Design review of an antibody Fv against an XRE family transcriptional regulator

The starting design was an antibody Fv modelled against an XRE family transcriptional regulator from Hyphomicrobiales. None of these binders was made or assayed; all structures and binding effects are predictions.

Target sequence: MQKEDWRARLSTALEKSDKSKRAVSLAAGLGPGYIHSILSEGKDPTVDNLIAVANALDVSVSYLLYGYDLTPETEKILSLLEKNPEARAGVFRILRSLQDN

Starting design: VH: DVQLQESGPSLVKPSQTLSLTCSVTGDLVRFMGWSWIRKFPGNRLEYMGYVRFNGDVYYNPSLKSRISITRDTSKNQYYLDLNSVTTEDTATYYCANKAGIYWGQGTLVTVSA VL: DIVLTQSPATLSVTPGNSVSLSCRASQSLDDRFHWYQQKSHESPRLLIKFISELESGIPSRFSGSGSGTDFTLSINSVETEDFGMYFCQQVLSDGKTFGGGTKLEIK

Structure prediction before any mutation:
Amino acid sequence: MQKEDWRARLSTALEKSDKSKRAVSLAAGLGPGYIHSILSEGKDPTVDNLIAVANALDVSVSYLLYGYDLTPETEKILSLLEKNPEARAGVFRILRSLQDN
Amino acid sequence: DVQLQESGPSLVKPSQTLSLTCSVTGDLVRFMGWSWIRKFPGNRLEYMGYVRFNGDVYYNPSLKSRISITRDTSKNQYYLDLNSVTTEDTATYYCANKAGIYWGQGTLVTVSA
Amino acid sequence: DIVLTQSPATLSVTPGNSVSLSCRASQSLDDRFHWYQQKSHESPRLLIKFISELESGIPSRFSGSGSGTDFTLSINSVETEDFGMYFCQQVLSDGKTFGGGTKLEIK
Repeated sequence: MQKEDWRARLSTALEKSDKSKRAVSLAAGLGPGYIHSILSEGKDPTVDNLIAVANALDVSVSYLLYGYDLTPETEKILSLLEKNPEARAGVFRILRSLQDN
Repeated sequence: DVQLQESGPSLVKPSQTLSLTCSVTGDLVRFMGWSWIRKFPGNRLEYMGYVRFNGDVYYNPSLKSRISITRDTSKNQYYLDLNSVTTEDTATYYCANKAGIYWGQGTLVTVSA
Repeated sequence: DIVLTQSPATLSVTPGNSVSLSCRASQSLDDRFHWYQQKSHESPRLLIKFISELESGIPSRFSGSGSGTDFTLSINSVETEDFGMYFCQQVLSDGKTFGGGTKLEIK
């Protein structure tokens, strides 16, 4: 996923949101300047922070990351990760262990 | 561009269930949140509830025992079911995205014997 | 839930004059406050979001102001196309309550 594609979709989602930039940052449990830091200063969010921001915007993280180019398999995985925050670390452990071989 | 269109009956008898469909084009129901709003005779707007991108719902407490909002993401539609209607449920019903930027044309539903 | 009280209920104005519409909330709102217009036989149209941000395509003669519990929609030099209903909405709570509306009509 190219960095500018998902940031552009984040900006579009903000324009369509019922929350301001500041309200999105605070609803995500982050500092009030967080949206500015990832849009204007180029900071990369963690997966957990990006999911929290997407949730505060009332959009799926799969839309932010992939837009409409999403495969059915990828959408299922992202949807499960959105619904199951405890599973995220477990999924990383499994995937990392497969790469080490 | 995003377009929403309500469909369903214009006349419902008291005690029946009012069922409406909102068909969405130009955006995907699975990615965003969507709401139902109604306008009574006399120009009063009531926010009825919403469904979020993940399927979670909110229902106005005045309607909570009677309302259901559901979706079918494969058809790109979402739905309103309002049970046990009375003449006081006569209103124009609107679907809208959750942020209130895009609205359907509205559909008048009359509840009458 | 949060109650919004709009005043006046009806405003009669000659085109070319300016008006202000009032909305008062039963509790302090952050920036979680919007204004809508609804003309006869049309759907509500978002005018101003987050107190003072004009929605895309809205003429600059519309402006919003206020804070806390008191909010104002101003229309400079009202045009004939501006007549209709105006509603405020709070979006702080999930109830997303609308005010009772102000009817703007020709004097």

Binder residues are marked HC (heavy chain) or LC (light chain), and unmarked residues are the target's. Numbering runs sequentially along each chain and follows no antibody scheme.

The Fv spanned two stretches of the target. Along Glu15 to Ser20, LC Phe50, HC Ala99 and HC Ile101 provided packing, LC Lys49 and LC Asp31 made hydrogen bonds, and LC Lys96 paired with Asp18. The first two HC complementarity-determining regions (CDRs) met residues between Asn55 and Glu75, while HC Lys98 reached both stretches.

1. The first mutant, HC Arg30→Asn with HC Lys98→Tyr, was predicted to bind far worse than the start. HC Arg30 in CDR-H1 had formed a salt bridge with Glu75, and HC Lys98 in CDR-H3 had bridged Asp18 and Asp58. No reliable pose emerged, but removing positive charges opposite these acids was a likely cause.

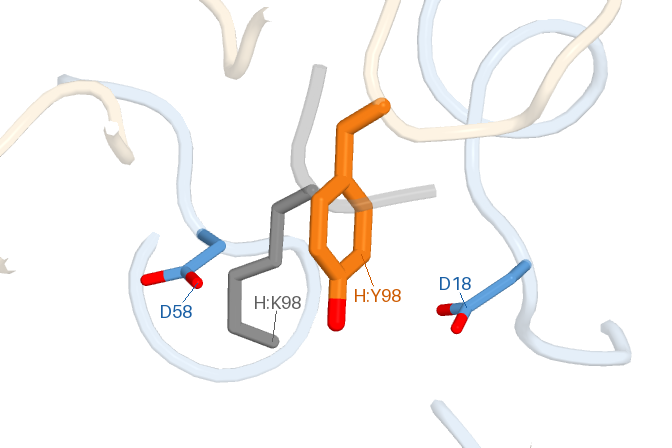
HC Lys98→Tyr beside Asp18 and Asp58, with the old side chain gray, the new one orange and target residues blue. Each close-up shows one of several predicted models, with close polar atoms joined by dashes; some don't hold up in repeat predictions, and the text doesn't count them.

2. The binder with HC Arg30→Asn and LC Lys49→Asn underperformed the start in predicted binding. The edits removed the charge facing Glu75 and shortened a framework side chain that had hydrogen-bonded to the Glu15 backbone. Its pose was uncertain, though the smaller loss than in mutant 1 suggested that the LC edit cost less than HC Lys98→Tyr.

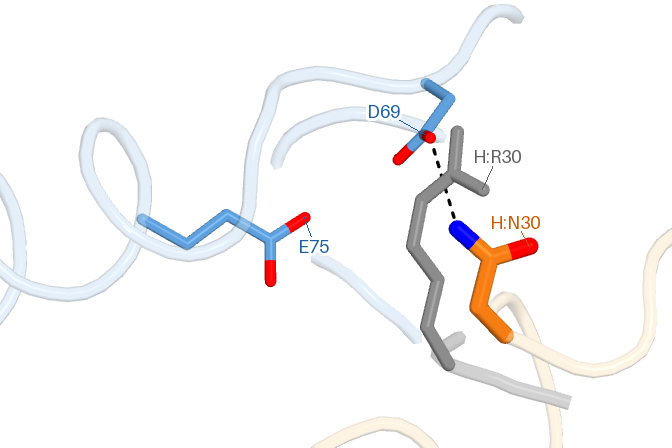
HC Arg30→Asn with Asp69 and Glu75.

3. When introduced alone, HC Arg30→Val impaired predicted binding. The mutant could not be placed with confidence. Short, uncharged valine cannot reproduce the salt bridge with Glu75, so arginine's reach or charge probably mattered here.

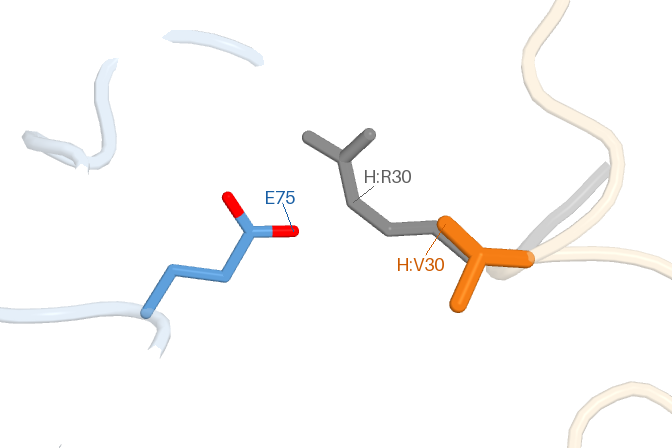
HC Arg30→Val with Glu75.

4. Together, HC Arg30→Tyr and HC Arg52→Ser greatly worsened computed binding. HC Arg52 in CDR-H2 had hydrogen-bonded to the side chain and backbone of Asn55 and paired with Asp58, a network serine is probably too short to span. The pose was unresolved, and the cost could not be separated from that of removing the charge opposite Glu75.

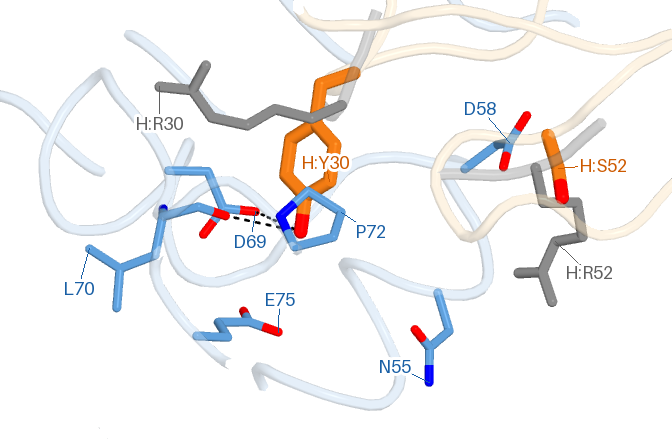
HC Arg30→Tyr and HC Arg52→Ser with Asn55, Asp58, Asp69 and Glu75.

5. The binder with HC Leu28→Arg and HC Phe31→Tyr roughly matched the start in predicted binding. In CDR-H1, HC Arg28 lay against Tyr68 as leucine had. HC Tyr31 kept the backbone hydrogen bond with Ser60 and the packing against Tyr63 and Tyr68, trading contact with Leu70 for a hydrogen bond to Glu75. The exchange appeared even, and neither edit was kept.

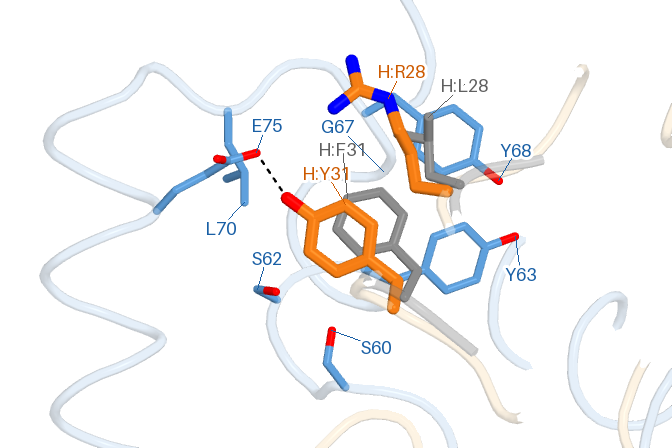
HC Leu28→Arg and HC Phe31→Tyr with Ser60, Tyr63, Tyr68, Leu70 and Glu75.

6. When introduced into the starting design, HC Phe53→Gln weakened modelled binding. This CDR-H2 ring had rested across Asn55, Asp58, Val59 and Ser60, where a helix gives way to a loop. No dependable pose was found, but a flexible polar side chain probably covered that surface less well than a flat ring.

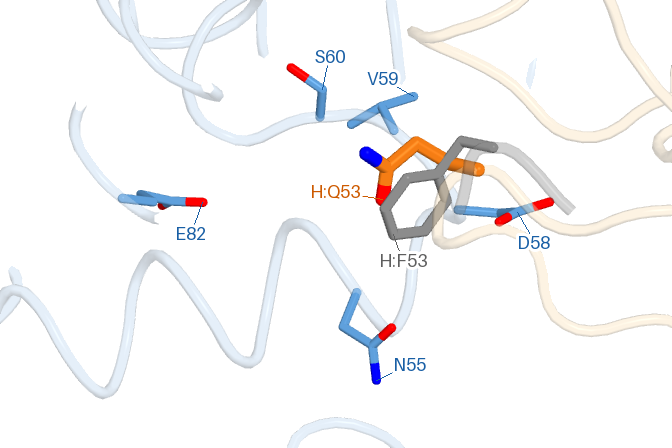
HC Phe53→Gln with Asn55, Asp58, Val59 and Ser60.

7. Pairing HC Phe53→Leu with LC Phe50→Asn made predicted binding far worse. LC Phe50 in CDR-L2 had covered the loop residues Asp18, Lys19 and Ser20, so the mutant gave up an aromatic ring on each stretch of the site. That double loss was a plausible cause, although the new contacts could not be established.

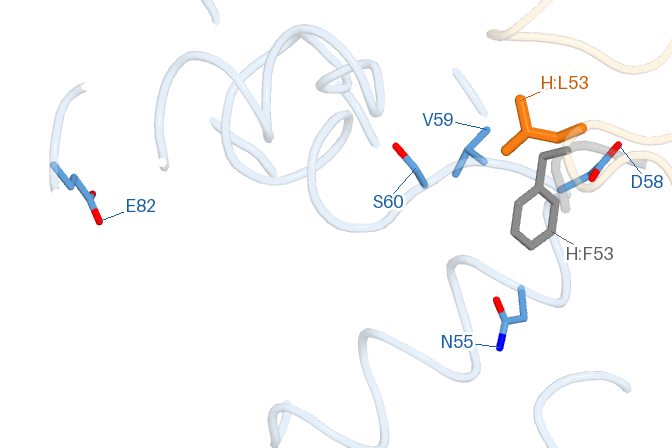
HC Phe53→Leu with Asn55, Asp58, Val59 and Ser60.

8. The binder with HC Arg30→Phe and LC Lys49→Val fell far below the start in computed binding. It had no trustworthy pose. Hydrophobic side chains can supply neither the salt bridge with Glu75 nor the hydrogen bond to the Glu15 backbone, which may explain the drop.

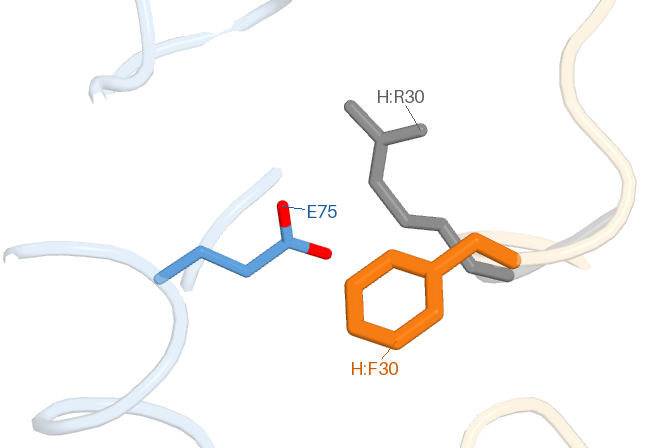
HC Arg30→Phe with Glu75, the mutant laid onto the earlier design's pose.

9. On its own, HC Phe53→Asn impaired predicted binding. Its placement was uncertain, but the result echoed glutamine and suggested that the surface from Asn55 to Ser60 preferred a broad ring to an amide. The start remained the best design so far.

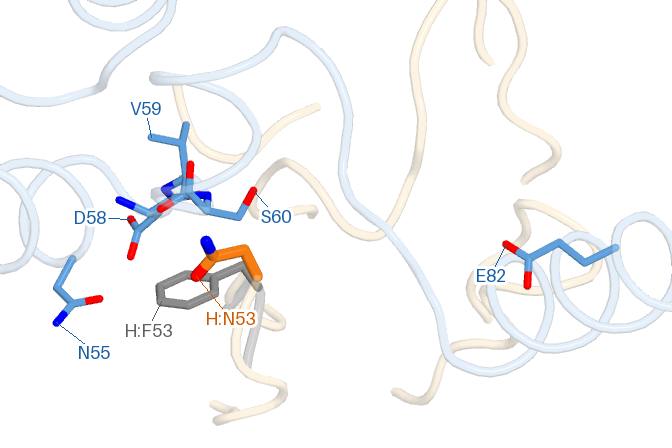
HC Phe53→Asn with Asn55, Asp58, Val59 and Ser60.

10. Together, HC Met32→Gly and LC Val91→Thr improved predicted binding. HC Met32 in CDR-H1 had packed against Val59 and Tyr63, whereas glycine made a backbone-to-backbone hydrogen bond with Asp58, perhaps because losing the side chain allowed a closer approach. LC position 91 in CDR-L3 only grazed Asp18 before and after. Nearby, HC Asp27 and HC Leu28 left Tyr68, and HC Arg30 stopped packing against Glu75. In exchange, HC Asp27 formed a salt bridge with Lys16, HC Arg30 formed one with Asp69, and HC Phe31 also met Asp69. The rearrangement pointed to the glycine, but neither edit was isolated. Both were carried forward.

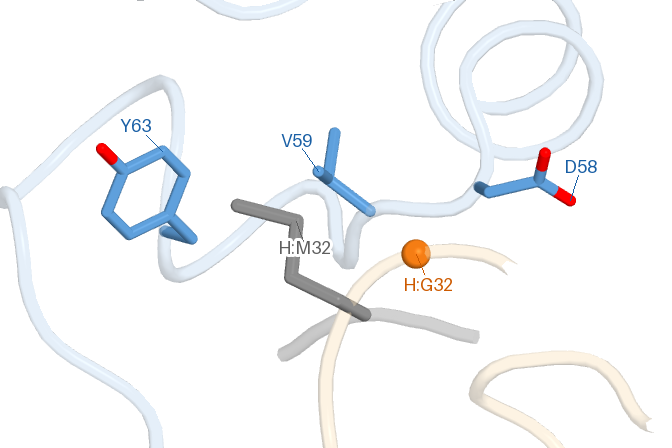
HC Met32→Gly with Asp58, Val59 and Tyr63.

11. The binder with HC Asp27→Leu and HC Phe53→Met was predicted to underperform the best design so far by a wide margin. Leucine removed the charge newly paired with Lys16, and methionine replaced the ring over Asn55, Asp58 and Val59. Either could have contributed, and no reliable pose emerged.

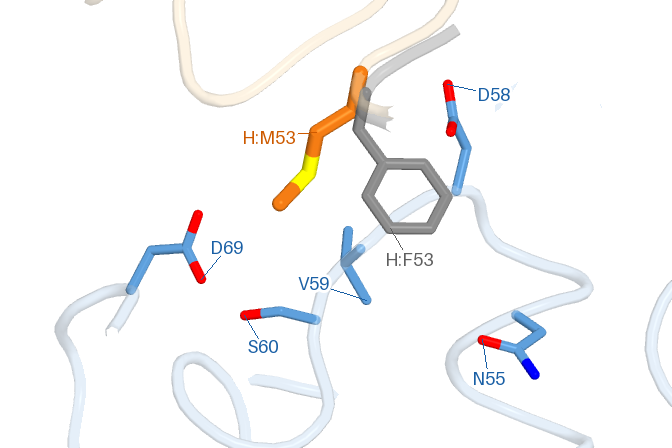
HC Phe53→Met with Asn55, Asp58, Val59, Ser60 and Asp69.

12. When introduced together, HC Gly32→Ile and HC Lys98→Arg reduced modelled binding. Isoleucine lost the backbone hydrogen bond and only brushed Asp58 and Val59. Arginine kept the salt bridge with Asp58 but lost the one with Asp18. Packing by HC Phe31 on Asp69 and HC Ala99 on Asp18 also disappeared. Gains elsewhere, including a salt bridge from HC Arg30 to Glu75, apparently did not compensate.

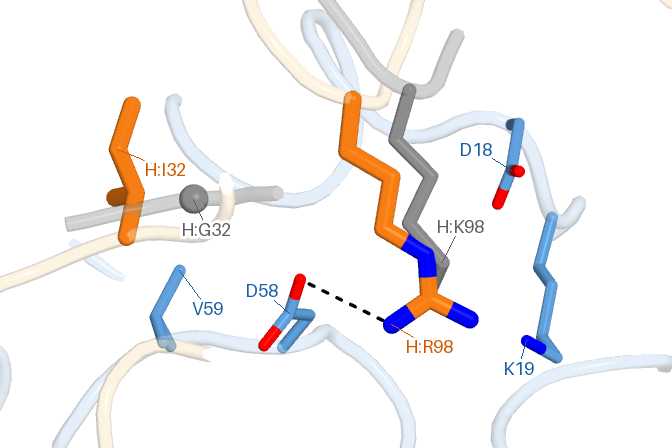
HC Gly32→Ile and HC Lys98→Arg with Asp18, Lys19, Asp58 and Val59.

13. Combining HC Phe31→Tyr with HC Lys98→Arg worsened predicted binding. Tyrosine still lay against Tyr63 and Asp69, and arginine kept the salt bridges with Asp18 and Asp58, so the contacts did not explain the loss. HC Arg98, shared with mutant 12, was a suspect but was never tried alone.

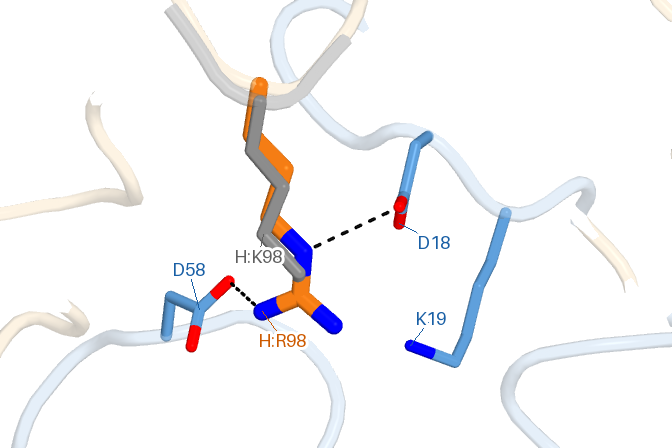
HC Lys98→Arg with Asp18, Lys19 and Asp58.

14. The binder with HC Phe53→Met and HC Ala99→Asn trailed far behind the best design so far in computed binding. Besides removing the CDR-H2 ring, the edits enlarged a CDR-H3 residue that had fitted against Ser17 and Asp18. Crowding there was possible, but the pose was too uncertain to show it.

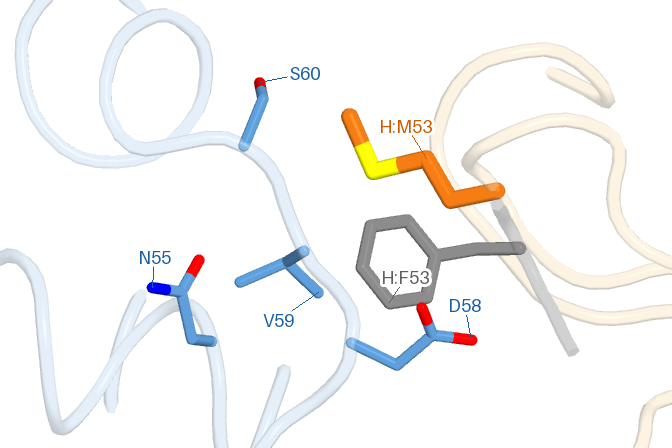
HC Phe53→Met with Asn55, Asp58, Val59 and Ser60.

15. When introduced alone, HC Val29→Ile left predicted binding about the same. Neither side chain at this CDR-H1 position made lasting contact with the target, so the extra carbon probably had little to act on. The edit was not kept.

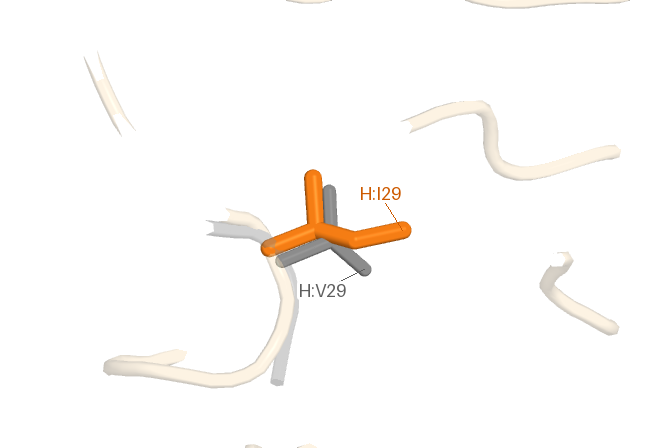
HC Val29→Ile, with no target residue near enough to draw.

16. Together, LC Arg32→Ala and LC Glu53→Thr improved modelled binding. LC Arg32 in CDR-L1 had only skimmed Ala23, and alanine made no steady contact, nor did either residue at LC position 53 in CDR-L2. The gain seemed indirect, as LC Asp30 formed a new salt bridge with the helical Arg22. Removing a positive charge may have eased the approach to this basic patch, though the edits were not separated. Both were carried forward.

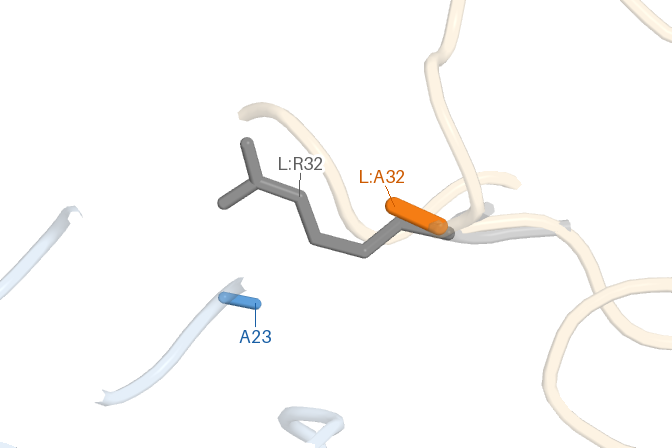
LC Arg32→Ala with Ala23.

17. The binder with HC Phe31→Arg was predicted to outbind the best design so far. Phenylalanine had packed against Tyr63; arginine kept that contact and added packing and a salt bridge with Asp69. Its long stem apparently stood in for the ring while its charged tip reached the acid. The edit was kept.

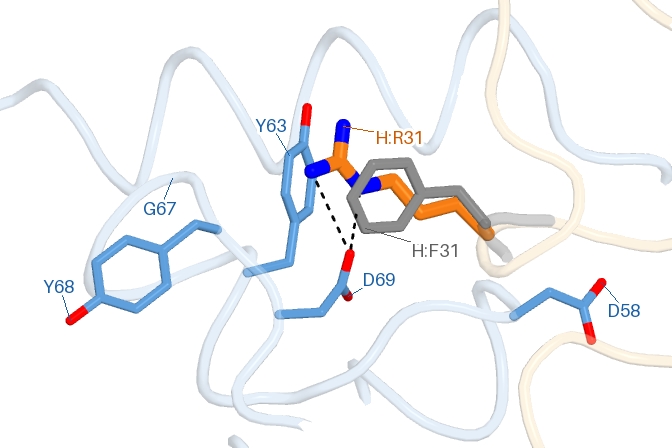
HC Phe31→Arg with Tyr63, Tyr68 and Asp69.

18. When introduced into that binder, LC Asp31→Gly and LC Phe50→Leu severely impaired predicted binding. Glycine lost the CDR-L1 hydrogen bond to Ser20, and leucine covered Lys19 and Ser20 but no longer Asp18. HC Lys98 also lost its packing and salt bridge with Asp18, suggesting that the disturbance spread across chains. New LC contacts with Asp18 and Glu15 seemed insufficient to offset this, and the edits were dropped.

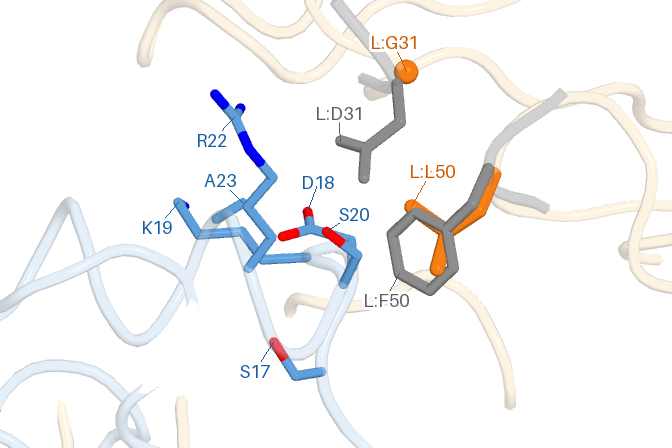
LC Asp31→Gly and LC Phe50→Leu with Asp18, Lys19, Ser20 and Arg22.

The best design overall was mutant 17, which carried HC Phe31→Arg, HC Met32→Gly, LC Arg32→Ala, LC Glu53→Thr and LC Val91→Thr. It was predicted to bind far better than the start, and its interface was modelled with confidence.

Final design: VH: DVQLQESGPSLVKPSQTLSLTCSVTGDLVRRGGWSWIRKFPGNRLEYMGYVRFNGDVYYNPSLKSRISITRDTSKNQYYLDLNSVTTEDTATYYCANKAGIYWGQGTLVTVSA VL: DIVLTQSPATLSVTPGNSVSLSCRASQSLDDAFHWYQQKSHESPRLLIKFISTLESGIPSRFSGSGSGTDFTLSINSVETEDFGMYFCQQTLSDGKTFGGGTKLEIK

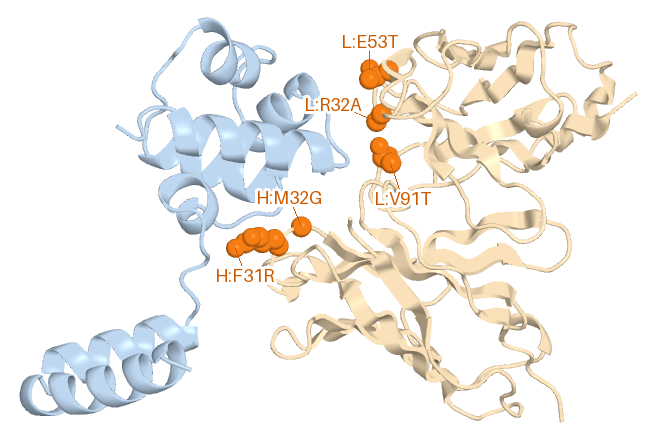
The final complex, with the target pale blue, the binder pale orange and side chains that differ from the start as orange spheres.

For this target, the predictions favored positive side chains facing the loop aspartates: HC Arg31 at Asp69, HC Arg52 at Asp58, LC Lys96 at Asp18, and HC Lys98 between Asp18 and Asp58. HC Asp27 and LC Asp30 supplied the opposite charge for Lys16 and Arg22, and LC Asp31 gave Ser20 a hydrogen-bond partner. The predictions also favored aromatic rings at HC 53 and LC 50, and small residues at HC 32, HC 99 and LC 32. Single edits supported the choices at HC 30, HC 31 and HC 53, while the rest depended on paired edits or contacts alone.

The predictions argued against replacing either ring with an amide or aliphatic side chain, and against neutralizing HC Arg30, at least while it paired with Glu75. Less directly, they discouraged replacing HC Asp27, HC Arg52 or HC Lys98, the last even with arginine, and adding bulk at HC 32, where the backbone met Asp58.